# Mutations in an antibody Fv designed against an I36 peptidase inhibitor

The target was a family I36 peptidase inhibitor from Actinomycetes: MRFKKIAAAGAVVAATLAGTVATSGSAQAAGHNGVCEVDEMCMYWGGNLTGSFHDYFYSTSDFGSDVFLSAGSGKGERVKNNSASAYNRWSLLGHVYYNENFSGPRDDVPAYSWINLVKAWNDNASFNWG

The starting Fv, numbered sequentially along each chain, was: VH: QVQLVQSGAEVKKPGSSVKVSCKASGYTFTDFAISWVRQAPGQGLEWIGGIVTAYGLPNYNAKFQGRVTITVDKSTTTAYMELSSLRSEDTAVYFCAREPGNPKSKEKGVWGQGTTVTVSS VL: DIQMTQSPSSLSASVGDRVTITCKASQSIYKKVAWYQQKPGKAPKFLIYAASYLQSGVPDRFSGSGSGTDFTLTISSLQPEDFATYFCQQFLDSPYTFGQGTKLEIK

Co-folded model of the target and the binder:
Amino acid sequence: MRFKKIAAAGAVVAATLAGTVATSGSAQAAGHNGVCEVDEMCMYWGGNLTGSFHDYFYSTSDFGSDVFLSAGSGKGERVKNNSASAYNRWSLLGHVYYNENFSGPRDDVPAYSWINLVKAWNDNASFNWG
Amino acid sequence: QVQLVQSGAEVKKPGSSVKVSCKASGYTFTDFAISWVRQAPGQGLEWIGGIVTAYGLPNYNAKFQGRVTITVDKSTTTAYMELSSLRSEDTAVYFCAREPGNPKSKEKGVWGQGTTVTVSS
Amino acid sequence: DIQMTQSPSSLSASVGDRVTITCKASQSIYKKVAWYQQKPGKAPKFLIYAASYLQSGVPDRFSGSGSGTDFTLTISSLQPEDFATYFCQQFLDSPYTFGQGTKLEIK
């Protein structure tokens, strides 16, 4: 079963919750796997969706020691303070922040869209949905 | 090592089309965007458009919208720029350029050698 | 469109001089500016990216600075091979416009 990050914000509760709750296998396969999948925010090393990326299913208060995962330039480098573009593959607005904990200047990434970072360009520390 | 090699000079009549190629080598093609820039004789630089190579997503200067098509072929690591309905004022040297991906990278931006396109009747 | 205005349009300087070329954007472009050098009959060459990041292989006498609307390219000690035309370009918003260029003559 897929866990939705905005359930507290009035997200649609699917009837498919009946019967099982399986958050480990499917949710992990959807995030942090080096594949920019549907329902993820993908943080790219290079501008214009170039180079390596790290895929995120959940809001992240601190990119911390996360590294770029996919093949390409920048793989193994830190995501934090080193990202140039973002691809939002989910139905909610995403926010990429200059500071940890969803604070400071931010870039908004519209649903099903991508941007080159401006305010958090190479100074990104967190992102959330919402 | 990193090279962008462009197709040869072209002489065209007004109303025709030109397609310029830009063959990239020495790097992972999808790691960097490609831009197209032109320079008319004695003039400055004019951005035509670019392409997100990984996804084939072009972006055009509105001045050229409807006349320009930018594409990539990942299998040959080649970018293309086609300009249609040529006019004499389209006479210029056309450059492709690989943009830097990340400003902290040692990977530098690179320009092709240029392709002279002459439009004359 | 974002206009990029370079100043001066041309200048003459002696070998060893400190040279400053400025570029003003018609709106804030944050640090989304690049600088290029072009010699006659040649393709442009990347010098500076993101306002201040020196490209690999560019001599360290070149530097860039600025944020917002006002940007500078500085050559700390001019060399004979530095005569060229210099361009700035914004890459915040399409079309990614260039400045008109600054022709630097060495005397």

All structures and outcomes here were computed predictions, not laboratory measurements.

## 1. Heavy position 55

Mutating heavy tyrosine 55 to tryptophan was predicted to be neutral, and the starting design remained the incumbent. The larger ring kept the hydrogen bond to target Tyr44 and the packing against Leu49 and Tyr87. It also reached target Cys36, while heavy Asp31 lost a backbone hydrogen bond to target Thr50.

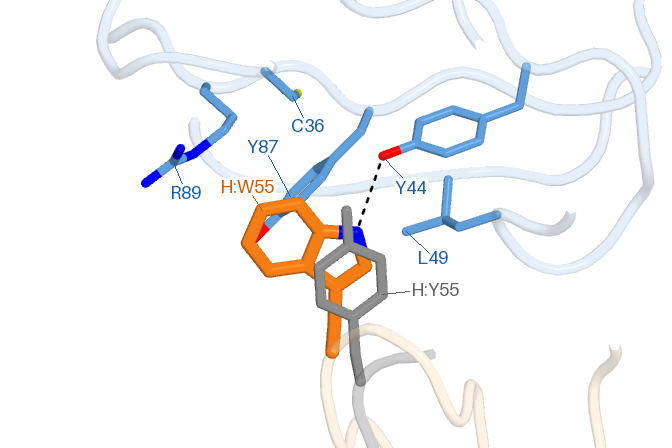
Heavy tyrosine 55 (gray) to tryptophan (orange), with target Cys36, Tyr44, Leu49, Tyr87 and Arg89 (blue). In every panel, a dashed line is a polar contact in that particular model; the text goes by what most predictions agree on, which may be fewer bonds.

## 2. Heavy positions 55 and 101, light position 30

Combining heavy tyrosine 55 to tryptophan, heavy glycine 101 to lysine and light tyrosine 30 to phenylalanine was strongly disfavored by the calculation. No reliable complex emerged. Heavy Gly101 had bonded backbone to backbone with target Gly47, and light Tyr30 had rested against target Val118. Since tryptophan alone was tolerated, suspicion fell on the other mutations.

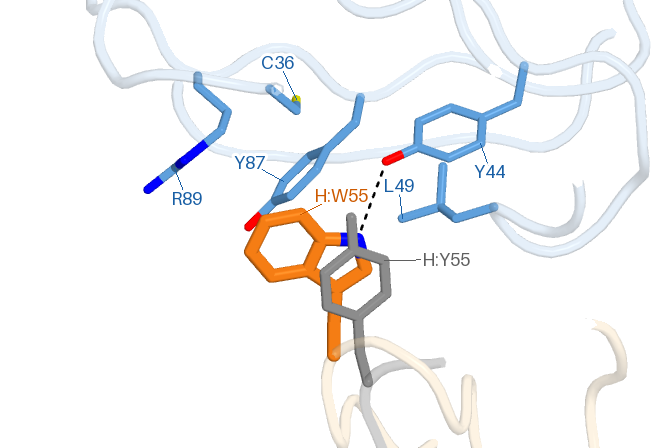
Heavy tyrosine 55 to tryptophan, with target Tyr44, Leu49 and Tyr87.

## 3. Heavy position 102

Heavy asparagine 102 to valine was predicted to be highly deleterious, leaving the Fv's placement uncertain. The asparagine had hydrogen-bonded to the backbones of target Trp45 and Asn82 and the side chains of Asn82 and Asn122. Valine's nonpolar side chain cannot sustain that network, which probably explained the loss.

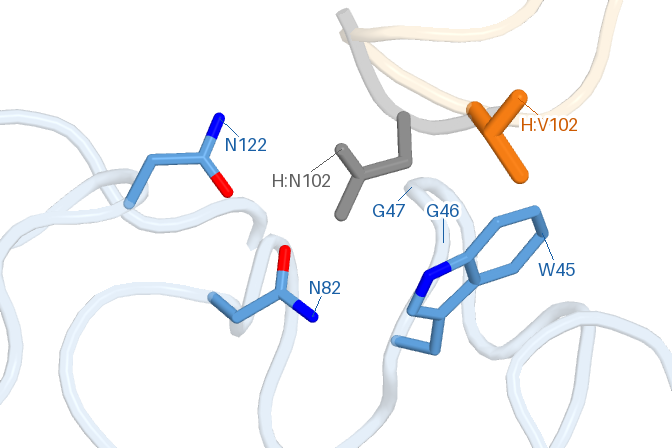
Heavy asparagine 102 to valine, with target Trp45, Asn82 and Asn122.

## 4. Heavy position 105, light position 30

Heavy serine 105 to isoleucine with light tyrosine 30 to phenylalanine was computed to be very unfavorable. The original residues had contacted target Trp45 and Val118, respectively, but the mutant could not be placed reliably. Added bulk beside target Trp45 or removal of the tyrosine hydroxyl might have been responsible.

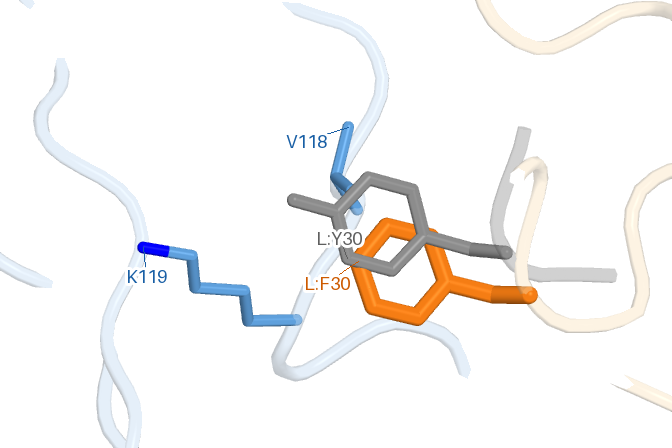
Light tyrosine 30 to phenylalanine, with target Val118 and Lys119.

## 5. Heavy positions 30, 31 and 103

A heavy-chain mutant carrying threonine 30 to serine, aspartate 31 to serine and proline 103 to asparagine was strongly disfavored by the calculation. Heavy Thr30 had made only marginal contact, whereas heavy Asp31 had hydrogen-bonded to target Ser73 and heavy Pro103 had lain against target Trp121 and Asn122. Without a dependable mutant structure, the cause remained unresolved.

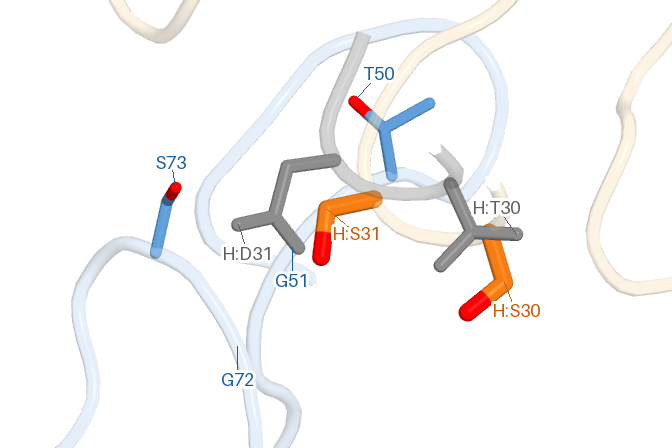
Heavy aspartate 31 to serine and threonine 30 to serine, with target Thr50, Gly51, Gly72 and Ser73.

## 6. Heavy positions 32 and 55, light position 92

Together, heavy phenylalanine 32 to tyrosine, heavy tyrosine 55 to tryptophan and light leucine 92 to alanine were predicted to be beneficial, giving a new incumbent. Where phenylalanine had only grazed the target, hydroxyl-bearing heavy Tyr32 packed against target Thr50 and hydrogen-bonded to Ser73. Heavy Trp55 extended its packing to target Cys36 and Arg89. Light Ala92 largely withdrew from target Val118, while light Tyr96 gained a hydrogen bond to target Asn116. No single mutation could be credited.

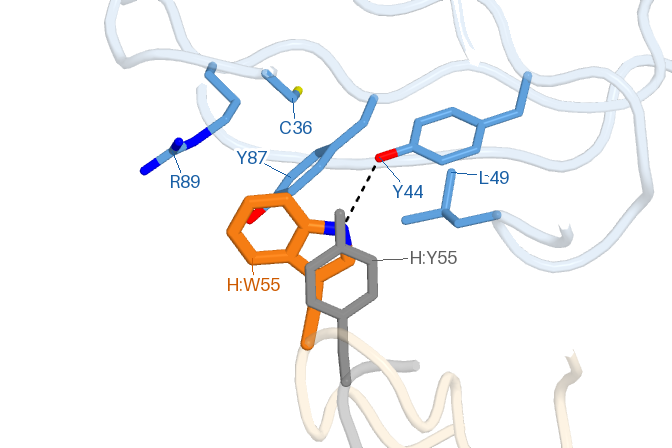
Heavy tyrosine 55 to tryptophan, with target Cys36, Tyr44, Leu49, Tyr87 and Arg89.

## 7. Heavy positions 52 and 101

Heavy valine 52 to serine with heavy glycine 101 to arginine was favored by the calculation, and both were carried forward. Serine traded packing against target Asn48, Leu49 and Trp114 for a hydrogen bond to the Asn48 backbone, and heavy Asn59 now met target Trp114. Arginine kept the backbone bond to target Gly47, lay along Trp45, Gly46 and Thr50, and bonded to Ser73, while heavy Tyr32 lost its new contacts. Either mutation could have supplied the gain.

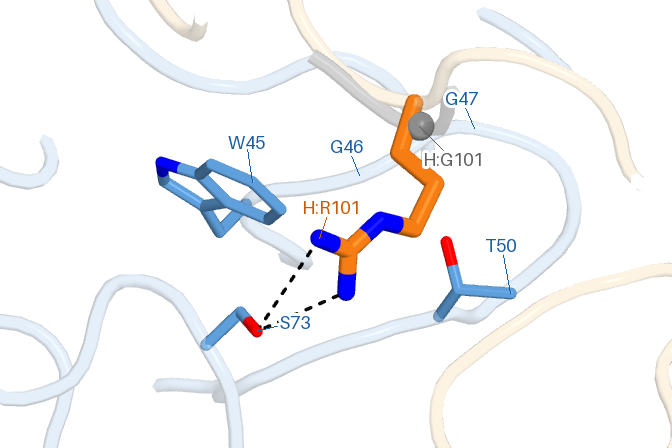
Heavy glycine 101 to arginine, with target Trp45, Gly47, Thr50 and Ser73.

## 8. Heavy positions 52 and 55

Reverting heavy serine 52 to valine and heavy tryptophan 55 to tyrosine was computed to be unfavorable. Valine recovered its packing but gave up the bond to target Asn48, and tyrosine no longer covered target Cys36, Tyr87 or Arg89. Heavy Asp31 also lost its hydrogen bonds to target Ser73. At least one of the replaced residues therefore appeared useful.

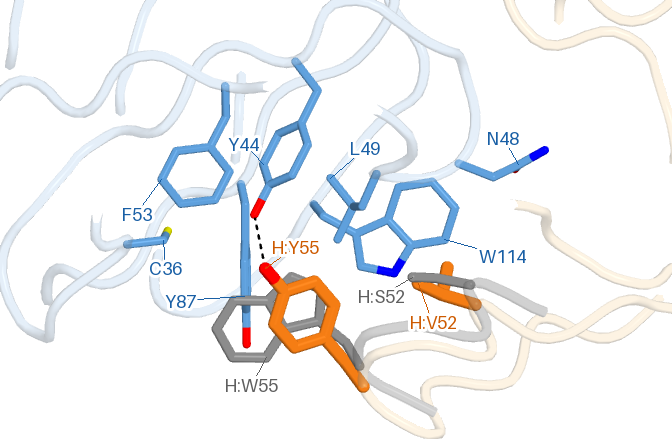
Heavy tryptophan 55 to tyrosine and serine 52 to valine, with target Tyr44, Asn48, Leu49 and Trp114.

## 9. Heavy positions 32 and 99

Heavy tyrosine 32 to serine with heavy glutamate 99 to asparagine was predicted to be deleterious. Serine, like tyrosine, merely brushed target Thr50, and asparagine lost glutamate's faint contact with target Asn48. These small differences did not explain the outcome.

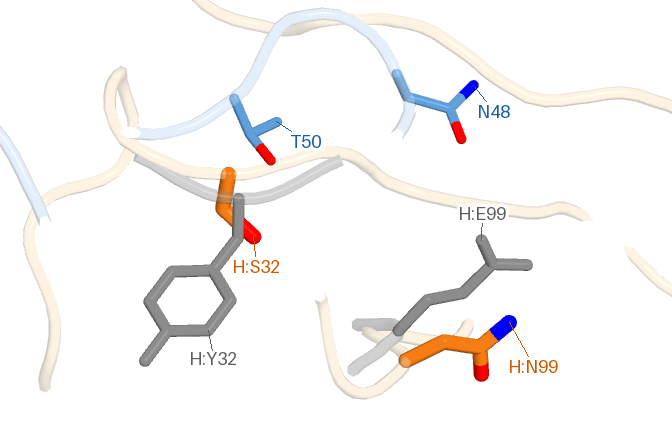
Heavy tyrosine 32 to serine and glutamate 99 to asparagine, with target Asn48 and Thr50.

## 10. Light position 93

Light aspartate 93 to asparagine was computed to be favorable, and this mutant became the incumbent. Neither residue touched the target consistently, so removing the negative charge presumably acted indirectly. Heavy Thr30 and Asp31 gained backbone hydrogen bonds to target Gly51 and Thr50, respectively, while heavy Arg101 lost its bond to target Gly47 and its packing against Thr50.

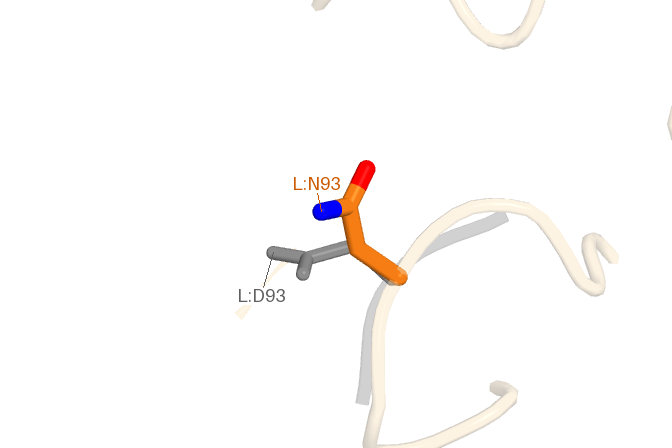
Light aspartate 93 to asparagine, with no target residue near enough to draw.

## 11. Heavy position 53, light position 92

Pairing heavy threonine 53 to proline with light alanine 92 to phenylalanine was predicted to be severely deleterious, and yielded no trustworthy arrangement. The original residues had only skimmed target Thr50 and Val118, respectively. Proline may have distorted its loop, or phenylalanine may have been too bulky.

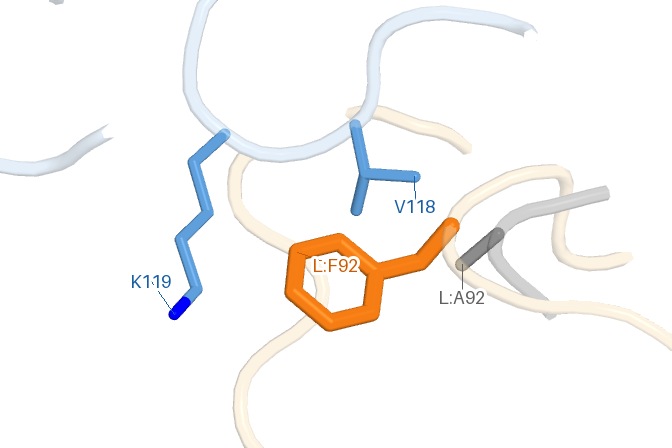
Light alanine 92 to phenylalanine, with target Val118 and Lys119.

## 12. Heavy positions 52, 101 and 104

The heavy-chain mutations serine 52 to isoleucine, arginine 101 to glycine and lysine 104 to glycine were together computed to be very unfavorable. The complex was poorly defined. Heavy Ser52 and Lys104 had hydrogen-bonded to the backbones of target Asn48 and Asn81, respectively, so their loss plausibly mattered more than that of the loosely engaged arginine.

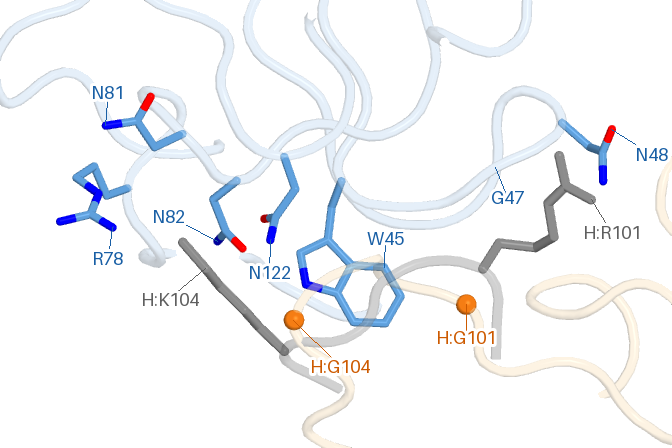
Heavy arginine 101 to glycine and lysine 104 to glycine, with target Gly47, Asn81 and Asn122.

## 13. Heavy position 101

Heavy arginine 101 to glycine was favored by the calculation and entered the incumbent. Arginine had retained only glancing contacts, whereas glycine restored the backbone hydrogen bond to target Gly47, perhaps by letting the loop settle closer. Heavy Leu57 also regained contact with target Trp114. In hindsight, serine seemed the likelier source of the gain in mutant 7, although the background had since changed.

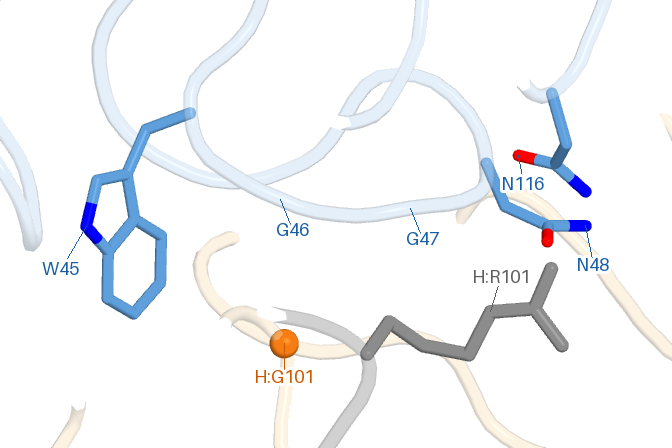
Heavy arginine 101 to glycine, with target Trp45, Gly46, Gly47 and Asn48.

## 14. Heavy position 103

Heavy proline 103 to asparagine was predicted to be neutral and was not retained. Both residues packed against target Trp121 and Asn122, so the proline ring appeared dispensable. This suggested that the serine mutations had been the greater liability in mutant 5.

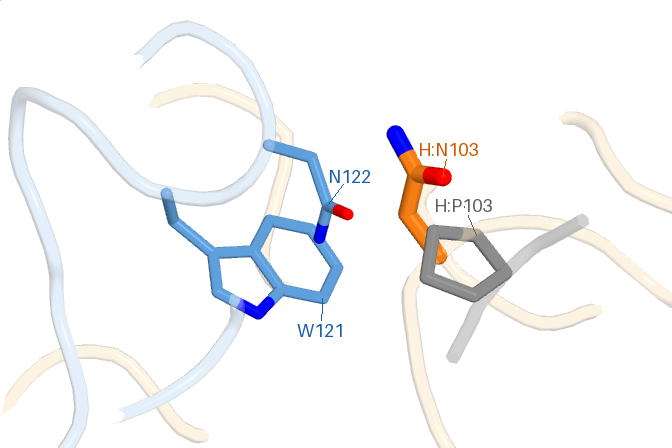
Heavy proline 103 to asparagine, with target Trp121 and Asn122.

## 15. Heavy position 59, light positions 30 and 32

Heavy asparagine 59 to serine, light tyrosine 30 to asparagine and light lysine 32 to phenylalanine formed a mutant that the calculation strongly disfavored and could not position confidently. Heavy Asn59 had hydrogen-bonded to target Asn48, light Tyr30 had covered target Val118 and Lys119, and light Lys32 had bonded to the target Leu117 backbone. Shorter side chains or the missing lysine amine could have broken these interactions.

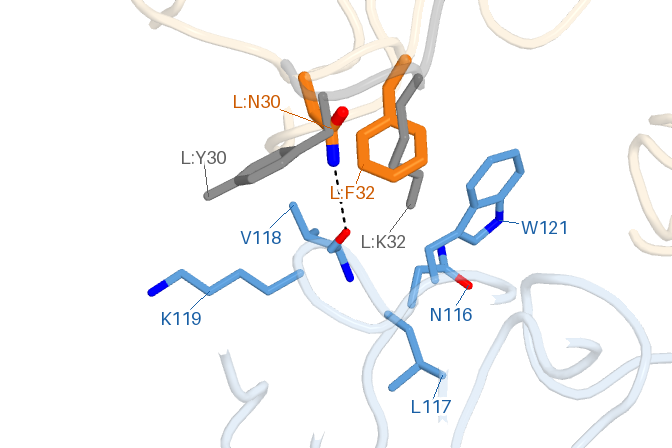
Light lysine 32 to phenylalanine and tyrosine 30 to asparagine, with target Leu117, Val118, Lys119 and Trp121.

## 16. Heavy positions 102 and 105

Heavy asparagine 102 to proline with heavy serine 105 to lysine was predicted to be highly deleterious. Proline still touched target Trp45 but made none of asparagine's hydrogen bonds, and heavy Gly101 lost its bond to target Gly47. New salt bridges, from heavy Lys105 to target Glu77 and light Lys31 to target Asp123, apparently could not compensate.

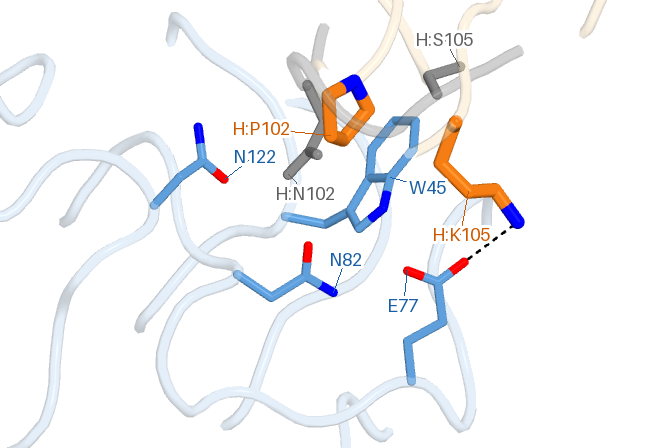
Heavy asparagine 102 to proline and serine 105 to lysine, with the old binder overlaid on the new pose beside target Trp45, Glu77, Asn82 and Asn122.

## The final design and the target's preferences

Mutant 13 was the best design overall: VH: QVQLVQSGAEVKKPGSSVKVSCKASGYTFTDYAISWVRQAPGQGLEWIGGISTAWGLPNYNAKFQGRVTITVDKSTTTAYMELSSLRSEDTAVYFCAREPGNPKSKEKGVWGQGTTVTVSS VL: DIQMTQSPSSLSASVGDRVTITCKASQSIYKKVAWYQQKPGKAPKFLIYAASYLQSGVPDRFSGSGSGTDFTLTISSLQPEDFATYFCQQFANSPYTFGQGTKLEIK

It was computed to be far more favorable than the start, with a confidently predicted interface. Its new residues were heavy Tyr32, Ser52 and Trp55 and light Ala92 and Asn93.

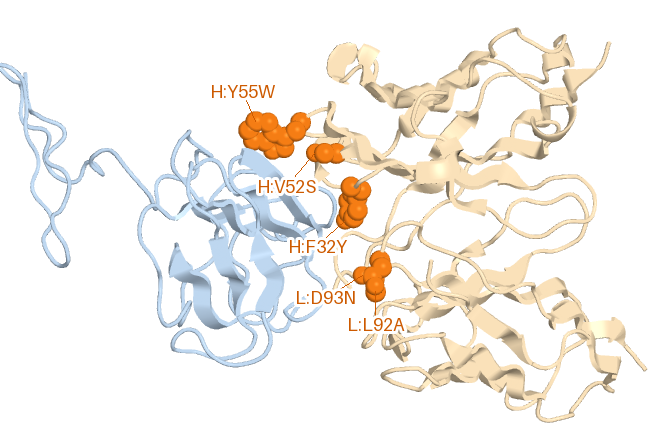
The final complex, with the target pale blue, the binder pale orange and side chains differing from the start as orange spheres.

The predictions favored a binder that hydrogen-bonded to the target's loops and packed against its aromatic residues. The clearest preference was for the amide of heavy Asn102, among target Trp45, Asn82 and Asn122. Beside it, glycine was ultimately preferred to arginine at heavy 101, while heavy 103 accepted proline or asparagine. Small, polar heavy Ser52 and broad, aromatic heavy Trp55 were favored as a pair, and light 93 did better as an uncharged amide.

Heavy Asp31, Asn59 and Lys104 and light Lys32 supplied further hydrogen bonds, while light Tyr30 and the small heavy Ser105 supplied packing. The predictions favored keeping these, though each was mutated only in combination. They disfavored mutants that replaced hydrogen-bonding side chains with nonpolar ones or introduced loop prolines, even where salt bridges were gained.